Biochemist: The site on this actinomycete ester cyclase mixes greasy strand surface and exposed aromatic rings with several carboxylates. How does a small helical binder cover the one while accommodating the other?

The target is: MSTPEQNKAVLERYYEECLNKGNLDVIYEGATEDHISHGTAANGKEGVEHLKEWVRLQRASFPDLHVTVDDWILEGNKVVSRFTARGTHTGDDYAGLIPAQGRKLEIPGIVIDEFDDAGKIVESWFSMDSYDLATQLGAFDAPPA

The starting minibinder is: MKKHYTKEEQITIYLLEQDIKDIVDFMEKWRKSGDEKKAREWFDKDYKRFTKKYDDYLKKINQ

Here is the predicted structure of the unmutated complex.
Amino acid sequence: MSTPEQNKAVLERYYEECLNKGNLDVIYEGATEDHISHGTAANGKEGVEHLKEWVRLQRASFPDLHVTVDDWILEGNKVVSRFTARGTHTGDDYAGLIPAQGRKLEIPGIVIDEFDDAGKIVESWFSMDSYDLATQLGAFDAPPA
Amino acid sequence: MKKHYTKEEQITIYLLEQDIKDIVDFMEKWRKSGDEKKAREWFDKDYKRFTKKYDDYLKKINQ
């Protein structure tokens, strides 16, 4: 049976190796095959493969993506992370909609991750300021003259 | 209140509402299964911030 500290360590490895370094296969160490993600960006998708693809797409848009966790709350089988994601939008169009213009991103968010007894993430709830994200990337700017 | 919003206004309203919906889902999940008061303070802060942005935006575009 995993401890709250062991569950936190799983997430520390995911943030550092998966999100920050692009070692995407680390996600199989941390999450169950049938993992469920919630929130507008994840949109309730099932399966660890969808989570892995989501990470790949973020890094494709922001090749220098870097996430820091600003604070943690550990309670039973849940870990809450308050993070800040930073990057420069130099890669792929974001969500296939927002063209890359070299804009810098700095966006806070909160995730609740629920763990099973073996220390694997089974379900996650994601919240961030998606309007602010779109604004920072230039989605609402007037077209060039 | 305007009868018609521009496309940009419709998209903005949608994003602001989705941000509120996502934080409400957090608050409900935590209420059912989590006791840590610090987490509730984080969720309450974001809820207030997102609803203020929504209300301020609606006021701005309906002036």

Structural biologist: It uses two helices and a connecting loop. All structures and outcomes here are computed, not measured. Each trial alters the parent, the best binder so far.

Biochemist: Take T12→I with D19→N, in the binder's first helix. T12 rests on target Y131. D19 lies close to the like-charged target D129 and hydrogen-bonds to S130 and the backbone of S130 and Y131. Does the pair reduce binding?

Structural biologist: Yes, predicted binding falls sharply. No reliable pose emerges, and neither substitution can be blamed individually.

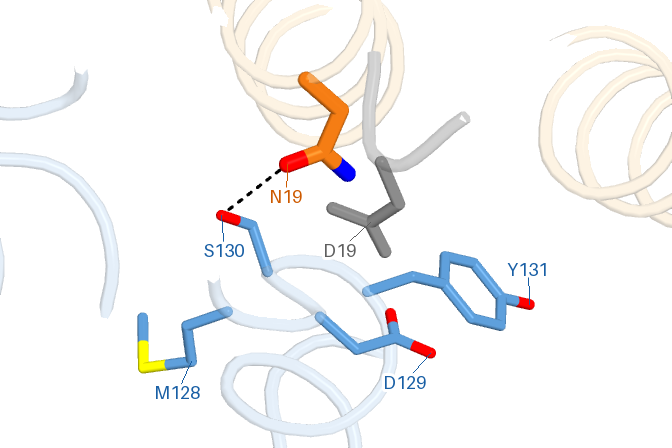
D19→N near target D129, S130 and Y131, with the old side chain gray, the new one orange and target residues blue. Here and below, any dashes link polar atoms that lie close in one sampled model; the text goes by what most predictions agree on, which may be fewer bonds.

Biochemist: How does D19→N alone, with those same starting contacts, rank against the parent?

Structural biologist: Below it, again without a dependable predicted pose. In this background, aspartate's hydrogen bonds may be worth more than relief from charge repulsion.

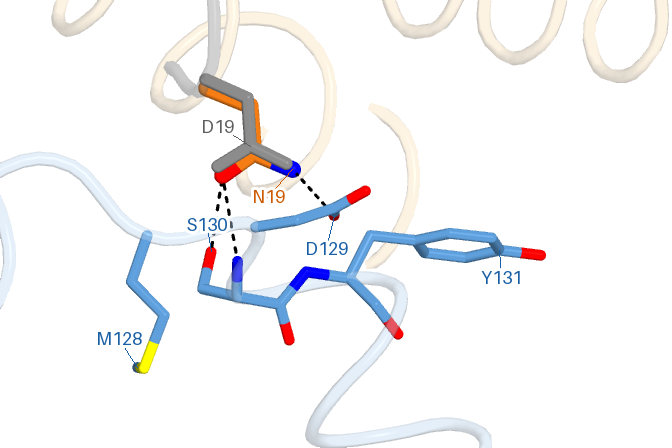
D19→N beside target M128, D129, S130 and Y131.

Biochemist: In the second helix, F43 contacts target V80, I110 and I112, and F50 lies against D129. Would you expect F43→L with F50→V to destabilise the complex?

Structural biologist: Yes, probably severely. The binder's placement becomes uncertain. Smaller side chains may leave gaps, though their effects can't be separated.

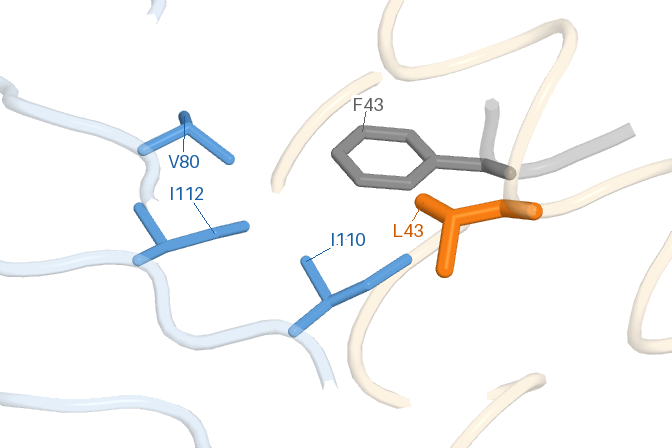
F43→L beside target V80, I110 and I112.

Biochemist: I11 has no steady target contact, while D19 bonds to the target's S130 region. Does I11→T with D19→S reduce binding?

Structural biologist: Yes, greatly, by prediction, and no convincing pose remains. Serine may be too short to replace aspartate's bonds, but I11→T could also contribute.

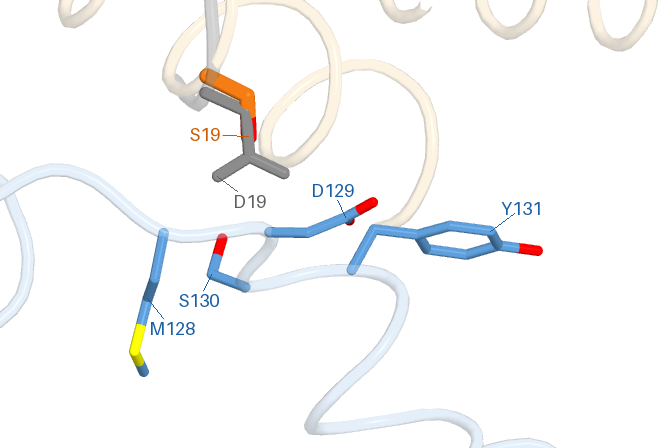
D19→S near target D129, S130 and Y131, with the variant laid onto the parent's pose.

Biochemist: In the loop, E36 touches target I73 and makes a backbone hydrogen bond to E75. Where does E36→S rank?

Structural biologist: Above the parent in the predictions, so it is carried forward. Serine keeps the backbone bond and adds another to E75. Trading a negative charge for a hydroxyl plausibly suits that acidic neighbour.

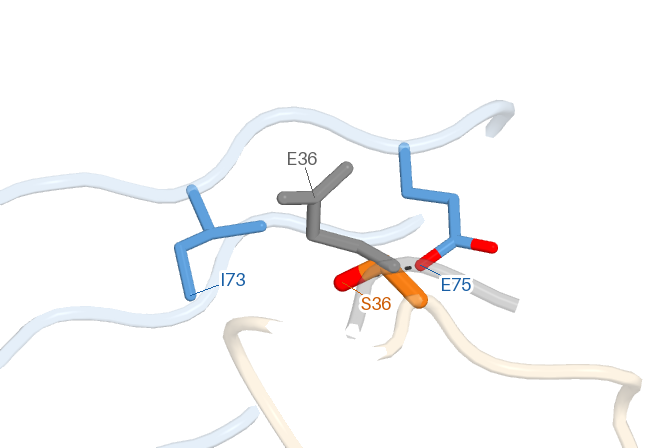
E36→S beside target I73 and E75.

Biochemist: Nearby, G34 only grazes target E75. Would G34→S destabilise the complex?

Structural biologist: No, stability likely stays about the same, and the parent stands. Serine hydrogen-bonds to E75, and binder Q18 gains contact with target T40, but these additions bring no clear benefit.

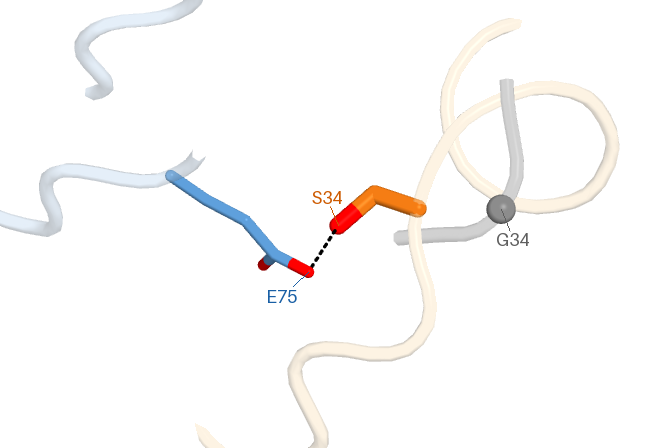
G34→S beside target E75.

Biochemist: Now combine D19→N with I23→L. D19 still sits by target D129 and S130, and I23 brushes S127. Does that reduce binding?

Structural biologist: No, predicted binding increases, and both substitutions stay. N19 hydrogen-bonds to D129 and the S130 backbone, while L23 still only brushes S127. An amide can donate a bond where a carboxylate repels. Yet D19→N alone fared worse earlier, so any benefit seems to depend on context, perhaps L23 or the inherited S36.

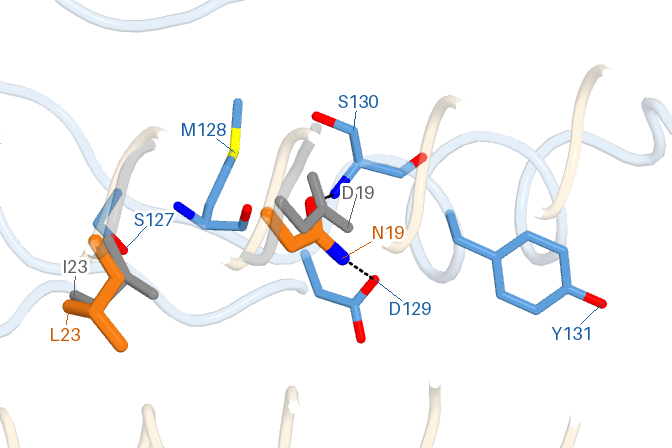
D19→N and I23→L near target S127, D129, S130 and Y131.

Biochemist: T12 rests on target Y131. How should T12→Y be ranked?

Structural biologist: Below the parent, as modelled. Tyrosine reaches target F140 as well as Y131, so the contacts don't explain the loss. Its bulky ring may fit awkwardly.

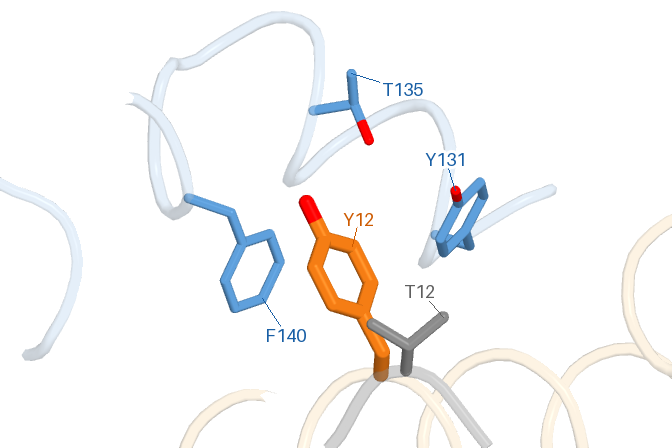
T12→Y among target Y131, T135 and F140.

Biochemist: The loop's D35 makes a backbone hydrogen bond to target E75. Would you expect D35→N to destabilise the complex?

Structural biologist: No, the complex is likely stabilised, and this becomes the parent. The bond persists, although binder K29 now sits near the like-charged target K78. Removing another negative charge beside E75 is the probable advantage.

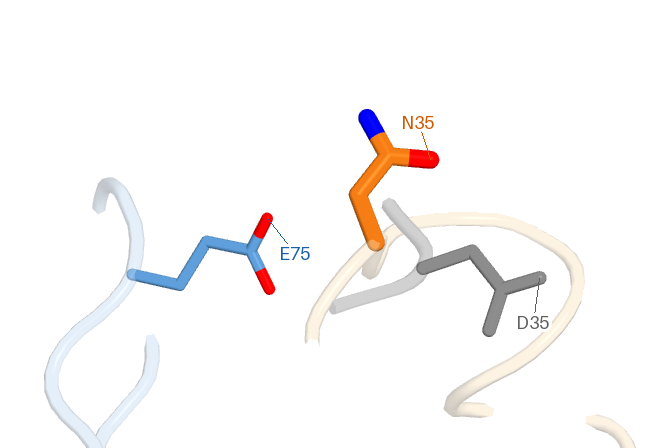
D35→N beside target E75.

Biochemist: L15 lies against target Y131. K29 touches K78 and W125 and forms a salt bridge with E114. Does L15→F with K29→I reduce binding?

Structural biologist: Yes, the predicted drop is large. F15 leaves Y131 and merely skims S130, and I29 keeps only W125. Binder S33 gains a bond to K78, but E8 loses target F140 and F43 loses V80. Either the missing salt bridge or the displaced packing could be responsible.

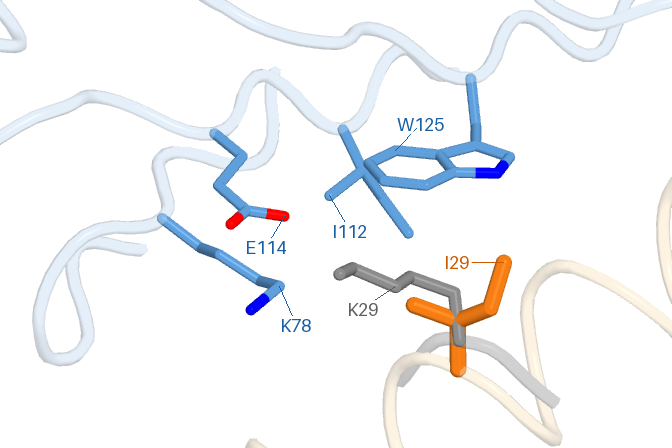
K29→I among target K78, I112, E114 and W125.

Biochemist: L16 also leans on target Y131, and L23 brushes S127. Where does L16→W with L23→S rank?

Structural biologist: Far below the parent in the predictions. W16 reaches D129 as well as Y131, S23 still brushes S127, and binder L15 picks up S130. Tryptophan may crowd the site, or serine may weaken the helix, but the pair doesn't tell us which.

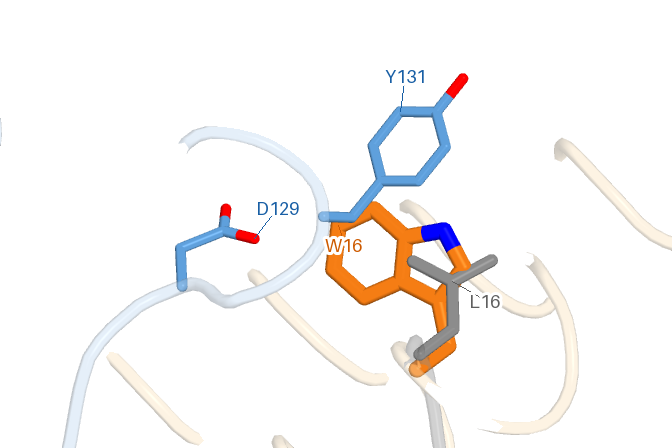
L16→W beside target D129 and Y131.

Biochemist: N35 holds target E75 through a backbone bond. Would N35→H destabilise the complex?

Structural biologist: No, stability is likely unchanged, so N35 stays. Histidine keeps the bond and rests against E75, while binder W30 and S33 gain contacts with target K78. Avoiding a negative charge here seems more important than the exact side chain.

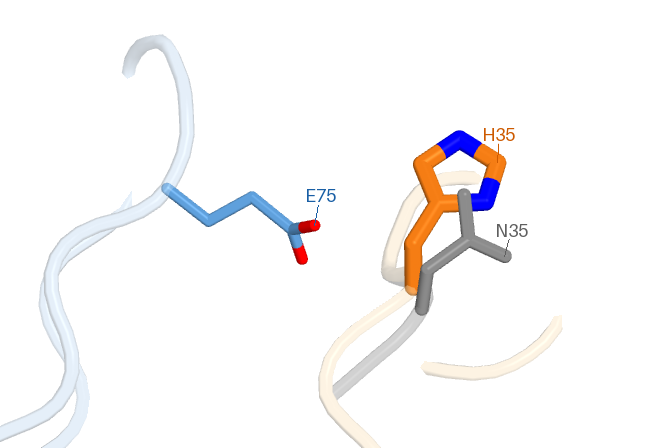
N35→H beside target E75.

Biochemist: D22 nestles against target G39 and T40, hydrogen-bonding to T40's side chain and backbone. Does D22→M reduce binding?

Structural biologist: Yes, in the model it does. Methionine keeps only a glancing contact with G39. It cannot reproduce the carboxylate's bonds, which probably anchor this target loop.

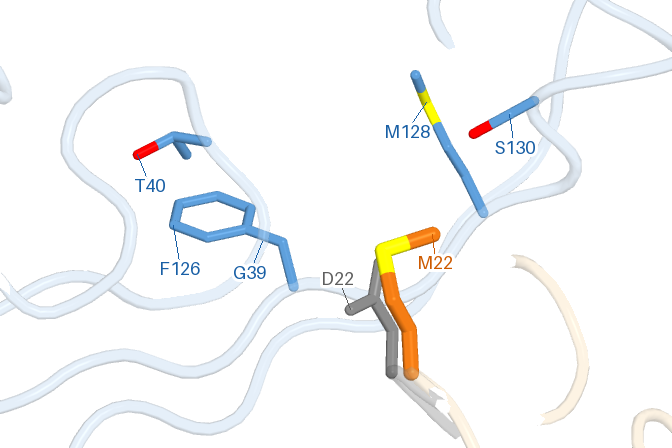
D22→M near target G39, T40, F126, M128 and S130.

Biochemist: F50 lies against target D129. How does F50→L rank by itself?

Structural biologist: Far below the parent, by prediction. Leucine still touches D129, but binder R49 loses its salt bridge to it. The ring may hold this region in a shape that supports the ion pair, which would also fit the earlier variant containing valine here.

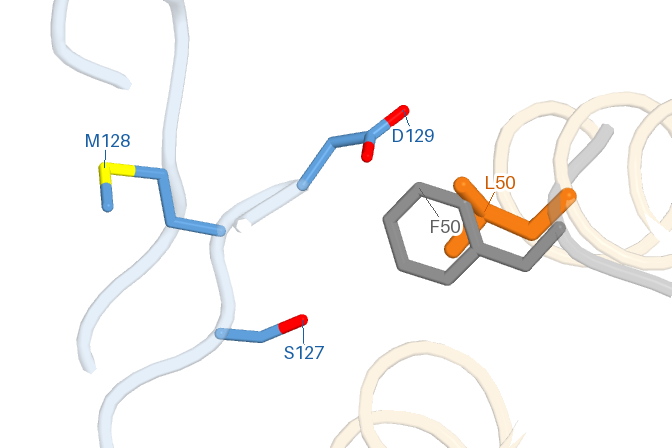
F50→L near target S127, M128 and D129.

Biochemist: Would you expect L15→Y, replacing the leucine on target Y131, to destabilise the complex?

Structural biologist: Yes, probably by a lot. Tyrosine contacts S130, Y131 and F140, and binder N19 gains a bond to S130, but E8 loses F140. That loss also occurred in the variant containing F15, suggesting that a ring here disturbs this end of the helix.

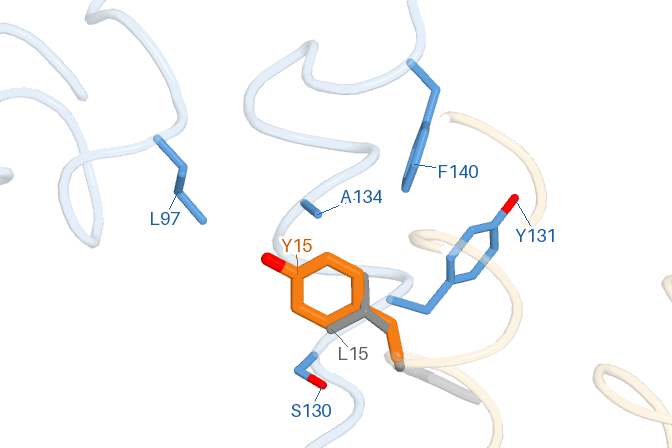
L15→Y among target L97, S130, Y131, A134 and F140.

Biochemist: Consider T12→I with F26→L. T12 touches target Y131, while F26 spreads across I110, V111, I112, W125, F126 and S127. Does this reduce binding?

Structural biologist: No, predicted binding rises greatly, and both are carried forward. I12 contacts Y131 and F140, while L26 keeps just I110, I112 and W125. Binder L15 gains F140 and W30 gains K78. K29 moves clear of K78's charge, and W42 loses I110. Compact aliphatic side chains may let the helix seat better, but neither substitution is isolated, and T12→I earlier appeared in a much poorer variant.

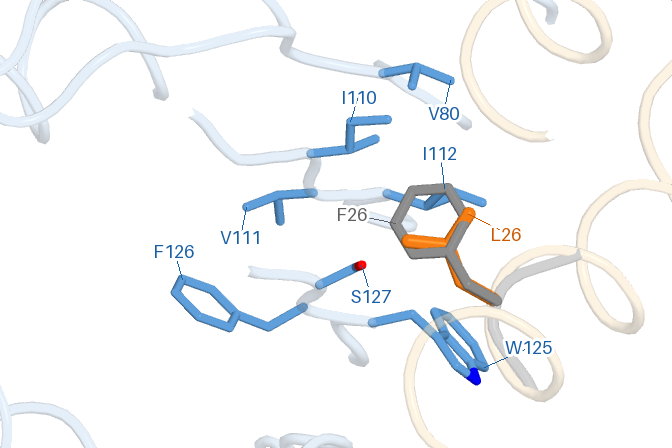
F26→L among target V80, I110, I112, W125, F126 and S127.

Biochemist: Q18 makes only faint contact with target T40. How should Q18→R be ranked?

Structural biologist: Level with the parent in the predictions, so it isn't kept. Arginine settles against T40, but binder D22 loses its packing there, perhaps an even exchange.

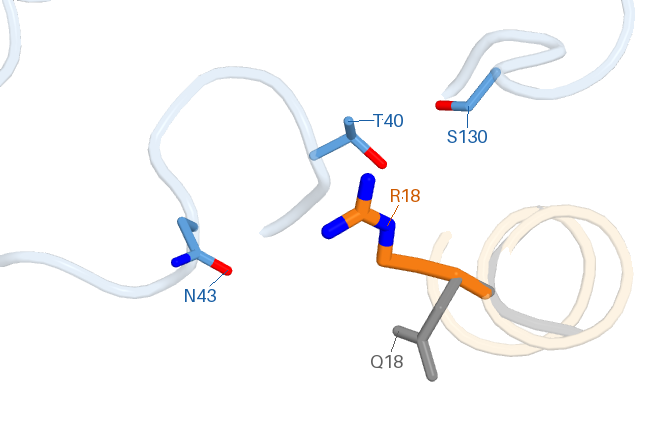
Q18→R near target T40, N43 and S130.

Biochemist: Which design comes out best overall?

Structural biologist: The one carrying T12→I, D19→N, I23→L, F26→L, D35→N and E36→S. It is predicted to bind far better than the start, with a confidently modelled interface.

Its sequence is: MKKHYTKEEQIIIYLLEQNIKDLVDLMEKWRKSGNSKKAREWFDKDYKRFTKKYDDYLKKINQ

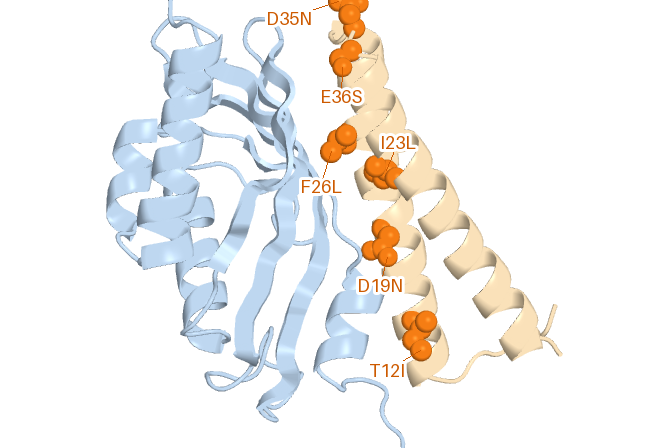
The whole final complex, with the target pale blue, the binder pale orange and side chains that differ from the start as orange spheres.

Biochemist: So what does this target want from a binder?

Structural biologist: The predictions favor aliphatic side chains at binder positions 11, 12, 15 and 16 against target Y131 and F140. Over the target's strands, they favor binder L26, W30, W42 and F43 covering the patch around V80, I110 and I112, although those residues' individual contributions are not established.

They also favor matched polar partners. Binder D22 bonds to target T40, and N19, in the company of L23 and S36, bonds to D129. Binder R49 and K53 form salt bridges to that same aspartate, with the ring of F50 alongside. Binder K29 pairs with target E114, and K38 with D71. Facing target E75, neutral polar residues suit positions 35 and 36.

The things to avoid are acids at those loop positions, aromatic rings at 12 or 15, losing the hydrogen bonds at 22, and shrinking F50. Extra contacts alone don't reliably improve predicted binding, so fit and charge appear to be the better guides.